Biochemist: The target is a WD40 repeat domain-containing protein from Actinomadura madurae.

Target sequence: MGPAPPPPGRRLRGHAAEIRAIAFSPSGRRLATAGLDRTVVVWDAARRSKWAVLTGHSDVVLGLDFSRDDRTLLSSGGDQTITAWDLDLRRAAATVSALR

Starting minibinder: MDIKKVLKIVAIIFKFLKNSKKKKKNKIKFKDIFEVLKFFLKDLPKKDYEELIKEFKKQLKKIYSEEETKEFIKEAREFLKKL

Modelled complex:
Amino acid sequence: MGPAPPPPGRRLRGHAAEIRAIAFSPSGRRLATAGLDRTVVVWDAARRSKWAVLTGHSDVVLGLDFSRDDRTLLSSGGDQTITAWDLDLRRAAATVSALR
Amino acid sequence: MDIKKVLKIVAIIFKFLKNSKKKKKNKIKFKDIFEVLKFFLKDLPKKDYEELIKEFKKQLKKIYSEEETKEFIKEAREFLKKL
Repeated sequence: MGPAPPPPGRRLRGHAAEIRAIAFSPSGRRLATAGLDRTVVVWDAARRSKWAVLTGHSDVVLGLDFSRDDRTLLSSGGDQTITAWDLDLRRAAATVSALR
Repeated sequence: MDIKKVLKIVAIIFKFLKNSKKKKKNKIKFKDIFEVLKFFLKDLPKKDYEELIKEFKKQLKKIYSEEETKEFIKEAREFLKKL
């Protein structure tokens, strides 16, 4: 198996800036990281490789967690949005904005 | 069952709501919250719905008036019936 996942709150290869949020999926198969570069990266945990890059936040991503079934990821951002991401389709399924 | 996982999702959403309210930019309708939450409530046993409602009440008291909290809870119960 590849190297251990990087520690939370530090730089992670595949992010251009500091990580501010990290979560493991309940199954342990996926890791999500996000932070100051405004992207959410979902990793294959066993392979320690990027599985998906989820873009759409226009400011820092501050919160992350997975649904119980590993299929949906919640993210919250300083852009005053929350997004539910469909991980099978690798795109936003719902977004709520405080500015609208 | 995985009620604790759902409560972590709830905590993230309500922290977002609290921060949005502090900035006086909170244009979020309660139904919008339920549209996001539905993706995280899949297969939650109905026996856990009252614990979920308790957590909603706990978090909403930090954000909204008593009247607004009662309105949210009424809408949440209606939403849960339709799941």

Structural biologist: Every structure and binding outcome here is a computed prediction, not a measurement.

Biochemist: In the binder's first helix, K5 touches target P26 and F66 and forms a salt bridge with D65. Does K5N tighten or loosen the modelled complex?

Structural biologist: It loosens it, so we keep the starting design. N5 hydrogen-bonds to the backbone of target F66 and R68, but here that apparently cannot offset losing the salt bridge and the contact between binder V36 and target V96.

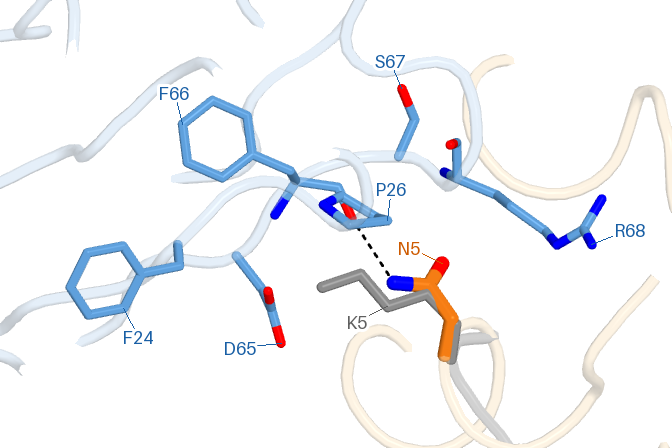
K5N near target D65, F66 and R68, with the old side chain gray, the new one orange and target residues blue. Dashes in these pictures mark polar contacts in a single prediction; the text follows the consensus of the predictions, so the two can differ.

Biochemist: Binder loop residue K27 grazes target A98. Does K27L cost us predicted binding?

Structural biologist: Yes, a great deal. No reliable binding arrangement emerges, which so faint a contact doesn't explain.

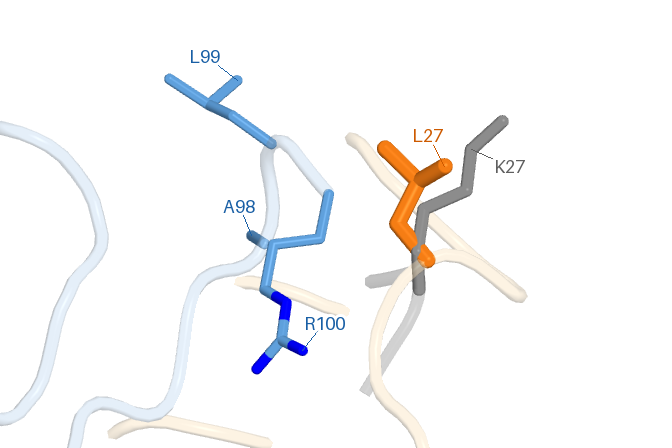
K27L near target A98, L99 and R100.

Biochemist: Binder K8 pairs with target D65, while F39, in the second helix, rests on target T72, A84 and A93. Is K8L with F39D predicted to bind better?

Structural biologist: No, far worse, with no dependable placement. Breaking a salt bridge or putting charge against a largely nonpolar patch could each be responsible.

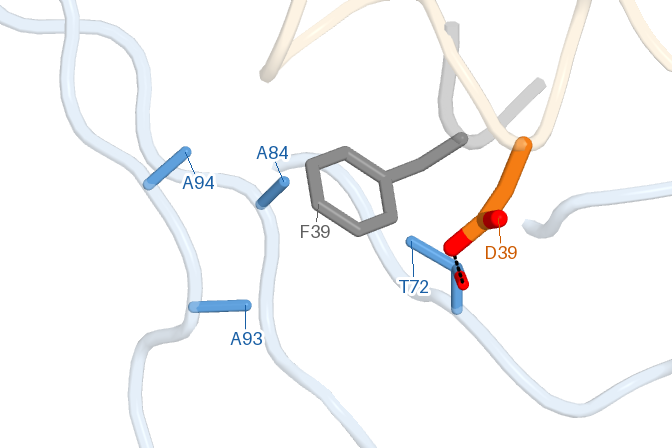
F39D near target T72, A84 and A93.

Biochemist: First-helix F16 lies against target Q80, T81 and I82. What does F16Y do to the modelled complex?

Structural biologist: It loosens it greatly, leaving the binder's position uncertain. Tyrosine adds only a hydroxyl, so this site may have little tolerance for extra size or polarity.

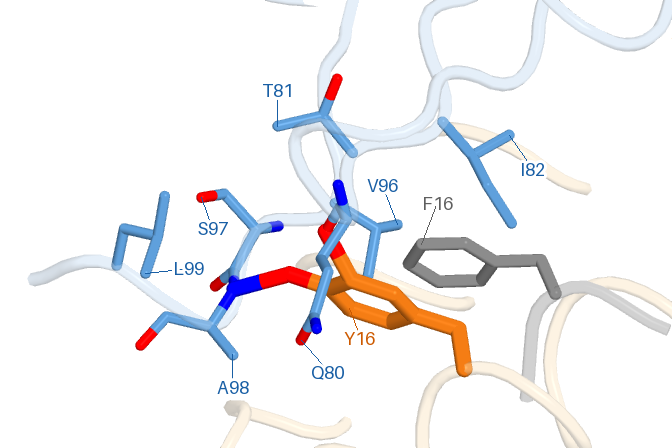
F16Y near target Q80, T81 and I82.

Biochemist: Binder loop residue N26 brushes target A98, and second-helix V36 contacts target I82 and V96. Is there a predicted cost to N26K with V36I?

Structural biologist: No, binding improves, making this the best design so far. I36 meets target T83, A94 and V96, K26 skims A98, L99 and R100, and binder K25 now rests on A98. Isoleucine's extra carbon may cover the strand surface better, but either replacement could drive the gain.

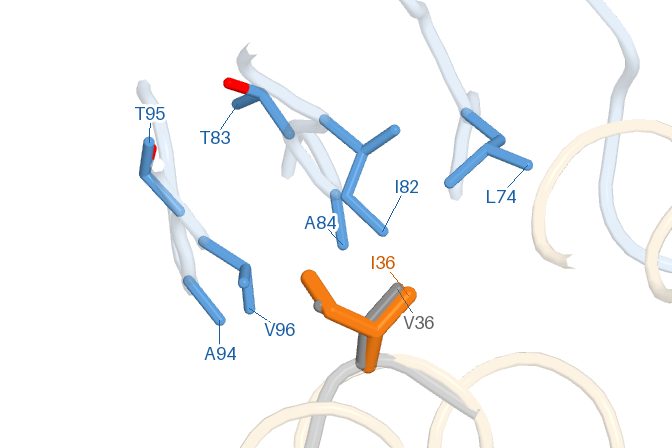
V36I near target T83, A94 and V96.

Biochemist: First-helix K21 has no lasting contact with the target. Does K21S give a better predicted binder than the best design so far?

Structural biologist: No, a much poorer one that finds no convincing fit. The contacts offer no explanation, though serine generally favors helices less than lysine does.

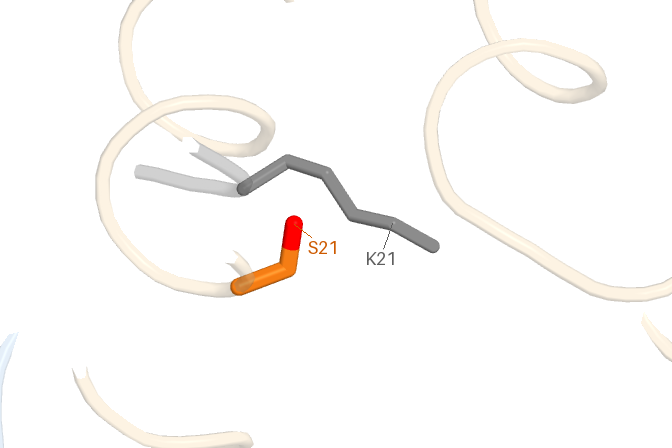
K21S, with no target residue close enough to draw.

Biochemist: Binder loop residue I28 sits on target A98, and I36 on target T83, A94 and V96. Do I28T and I36R tighten or loosen the modelled complex?

Structural biologist: They loosen it sharply, and no clear arrangement remains. Both make hydrophobic contact points polar, and arginine's charge is probably costly to bury.

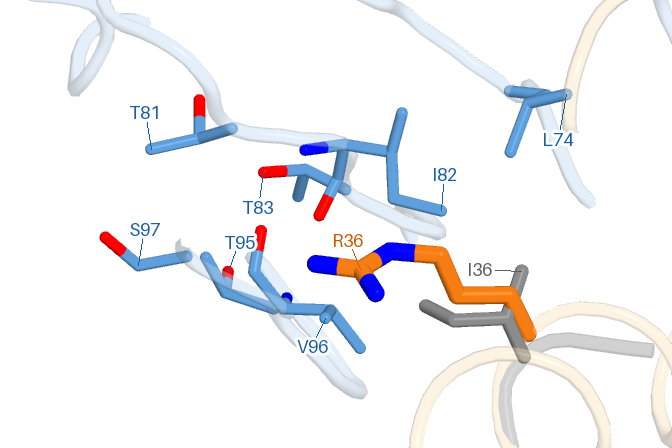
I36R laid onto the earlier design's pose, near target I82, T83 and V96.

Biochemist: Binder K26 lightly touches target A98 through R100, and I28 leans on A98. Do K26R and I28L cost predicted binding?

Structural biologist: Yes, heavily, and the docking becomes unreliable. Both are conservative replacements, so the loop may be sensitive to shape, but their effects can't be separated.

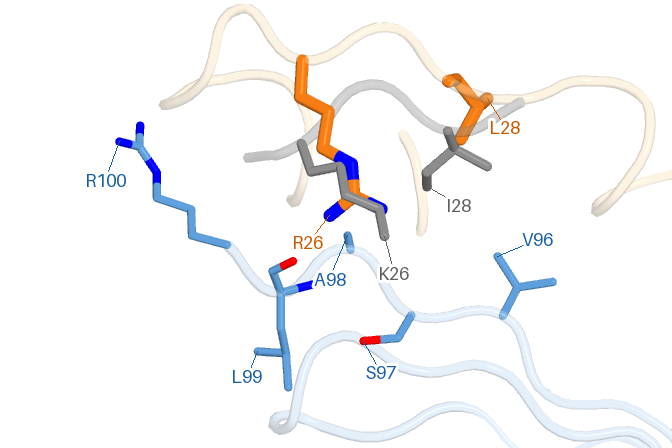
K26R and I28L laid onto the earlier design's pose, near target V96, A98 and R100.

Biochemist: Second-helix F40 contacts target F66, S67, T72, L73, L74 and A84. Binder loop residue D43 makes a backbone hydrogen bond to target R68 and sits near the like charge of D69. Is F40L with D43N expected to bind better?

Structural biologist: No, much worse, without a trustworthy placement. Asparagine should ease the repulsion, so I suspect leucine underfills the ring's site, though neither replacement appears alone.

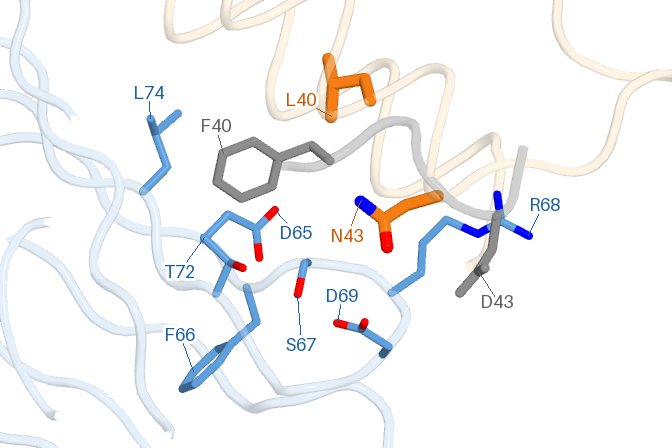
F40L and D43N laid onto the earlier design's pose, near target F66, R68, D69 and L74.

Biochemist: Binder F16 now covers target Q80, T81, I82 and V96, while I28 touches A98. How does the modelled complex respond to F16A with I28V?

Structural biologist: It loosens drastically, with no well-defined arrangement. Both side chains shrink, and losing a whole aromatic ring is the likelier cause.

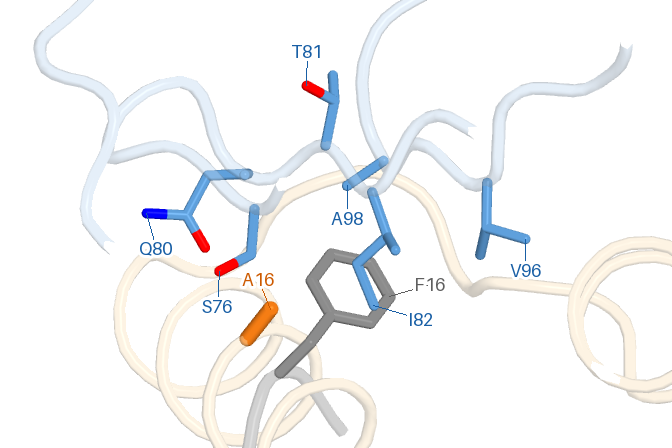
F16A near target Q80, I82 and V96.

Biochemist: Binder F16 has those same contacts, and loop residue K25 rests on target A98. Do F16T and K25H cost anything in the prediction?

Structural biologist: Yes, much binding is lost. T16 reaches only target Q80 and I82, and H25 merely brushes A98 and L99. Binder I9 and I12 lose target L74, and F40 loses A84. Binder I36 and D43 gain contacts, but the wider losses suggest the ring helps seat the helices, although H25 may contribute.

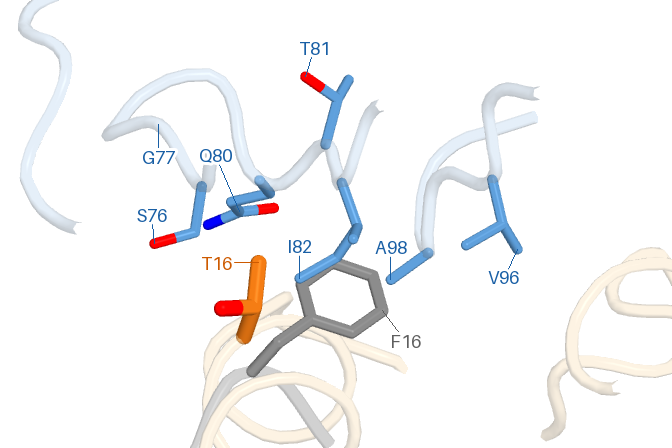
F16T near target Q80, I82 and V96.

Biochemist: Binder K25, again, lies against target A98. Is K25L alone a better predicted binder?

Structural biologist: Yes, and it becomes the best design so far. L25 nestles against target Q80, A98 and L99, probably burying more nonpolar surface without having a charge to accommodate.

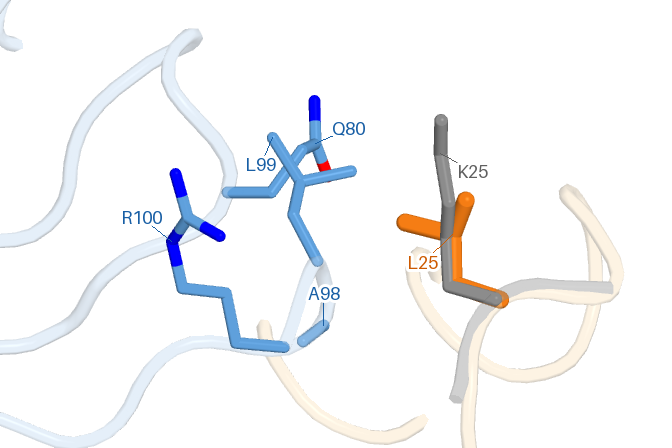
K25L near target Q80, A98 and L99.

Biochemist: Binder K5 pairs with target D65, hydrogen-bonds to F66's backbone and touches P26 and R68. Second-helix L41 makes no regular target contact. Do K5E and L41Y tighten or loosen the modelled complex?

Structural biologist: They loosen it severely, leaving no credible fit. Glutamate would likely repel target D65, though tyrosine could also disturb the binder's fold.

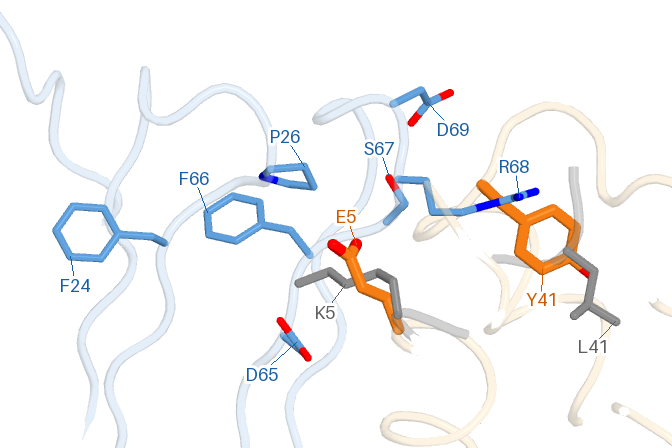
K5E and L41Y laid onto the earlier design's pose, near target D65, F66 and R68.

Biochemist: In the first helix, K8 now only grazes target D65, and I13 contacts target L74 and I82. Do K8R and I13V cost predicted binding?

Structural biologist: No, they gain binding, and both enter the best design so far. R8 forms a salt bridge with target D65, while V13 keeps I82 and gives up L74. Arginine's reach may help, or valine may let the helix settle, and this variant can't distinguish the two.

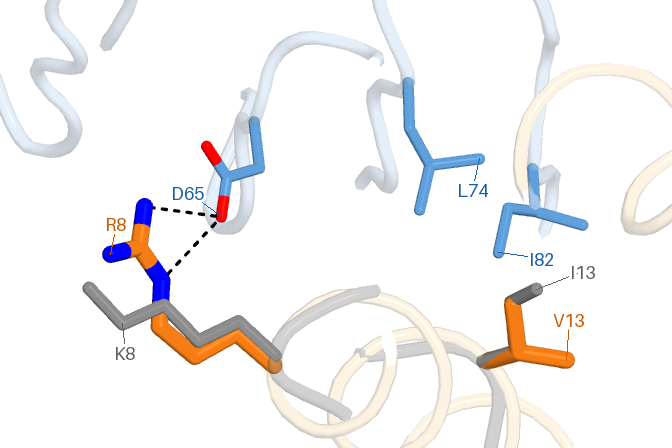
I13V and K8R near target D65, L74 and I82.

Biochemist: Binder K5 holds target D65 and F66's backbone, while first-helix K15 has no persistent target contact. Is K5N with K15N predicted to bind better?

Structural biologist: No, they're on par, so we keep both lysines. N5 hydrogen-bonds to the backbone of target F66 and R68, and N15 stays uninvolved. With binder R8 engaging D65, K5's charge may matter less than it did at the start.

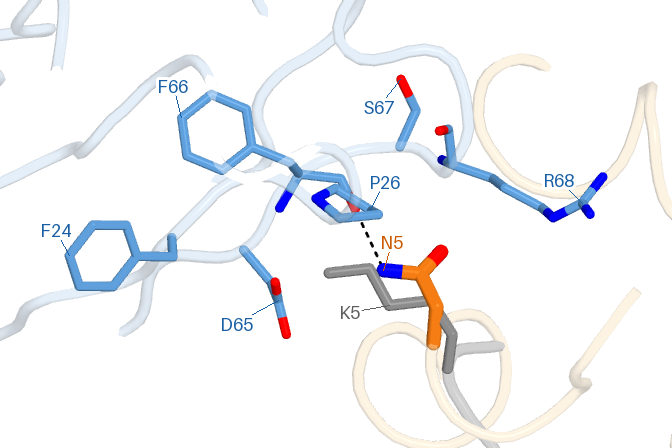
K5N near target D65, F66 and R68.

Biochemist: Second-helix K42 forms a salt bridge with target D69. Does K42A tighten or loosen the modelled complex?

Structural biologist: Neither, so K42 stays. A42 makes no lasting contact, while binder D43 gains one with target R68. Salt bridges at an interface's edge often add little, which may apply here.

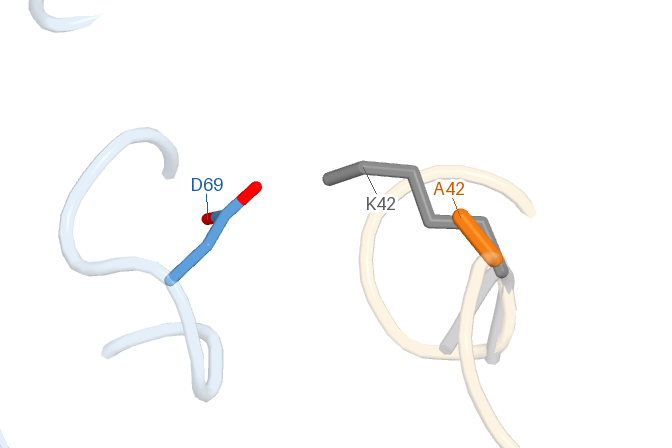
K42A near target D69.

Biochemist: Binder K5 still engages target D65 and F66, and I28 now touches target V96 and A98. Is there a predicted cost to K5N with I28V?

Structural biologist: No, binding holds, though neither replacement is carried forward. N5 keeps the hydrogen bond to target F66 and touches R68, and V28 retains both contacts. That tolerance points further toward F16A as the problem in the earlier pairing with I28V.

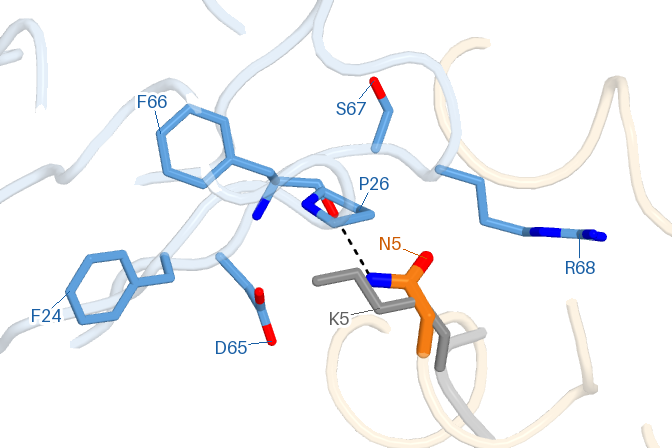
K5N near target D65, F66 and R68.

Biochemist: First-helix I3 has no consistent target contact, and K5 has the same partners as before. Is I3L with K5N a better predicted binder?

Structural biologist: No, it's about level, and we keep the best design so far. L3 remains uninvolved and N5 hydrogen-bonds to target F66's backbone, again suggesting that R8 suffices for D65.

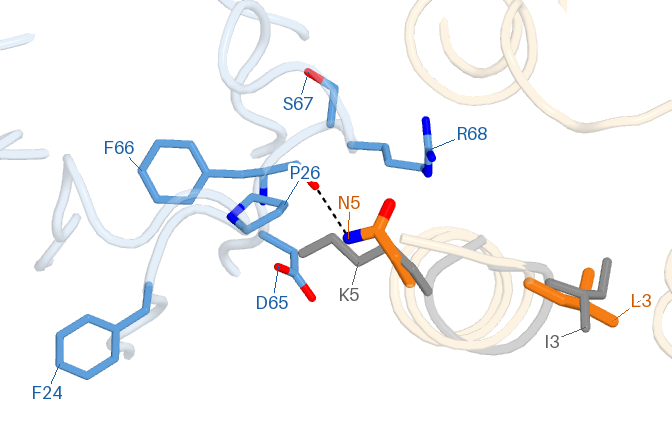
K5N and I3L, with target D65, F66 and R68 drawn.

Biochemist: Which design is best overall?

Structural biologist: The one carrying K8R, I13V, K25L, N26K and V36I. It is predicted to bind far better than the starting design, with a confidently modelled interface.

Final sequence: MDIKKVLRIVAIVFKFLKNSKKKKLKKIKFKDIFEILKFFLKDLPKKDYEELIKEFKKQLKKIYSEEETKEFIKEAREFLKKL

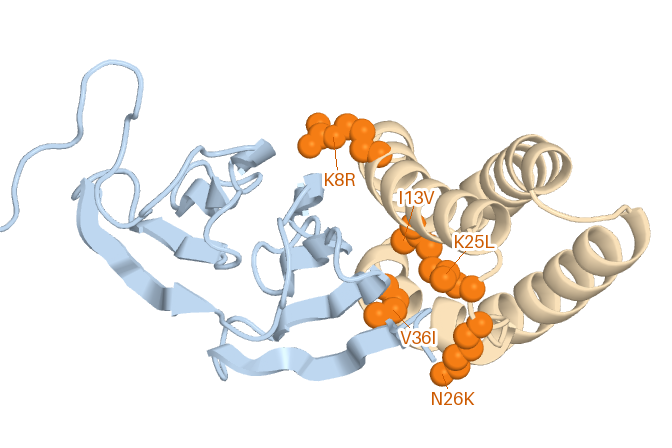
The whole final complex, with the target pale blue, the binder pale orange and side chains that differ from the start as orange spheres.

Biochemist: What does this target want from a binder?

Structural biologist: The predictions favor hydrophobic coverage of its strands. Binder F16 covers target Q80 through I82 and V96, while F39 and F40 cover the patch around T72 and A84. Aliphatic side chains at binder positions 9, 12, 13 and 36 fill in around target L64, L74, I82 and V96. In the binder's loop, leucine at 25 and isoleucine or valine at 28 suit the surface around target A98.

They also favor positive charge facing target D65, from binder R8 and K5. Asparagine at 5 is tolerated in the later variants containing R8, and the salt bridge from K42 appears dispensable.

They argue against replacing F16, even with tyrosine. Less certainly, because the evidence comes from paired replacements, avoid shrinking F40, putting charge at binder positions 36 or 39, or placing an acid at 5. Finally, K21S and K27L warn that binder residues with little target contact can still matter greatly to predicted binding.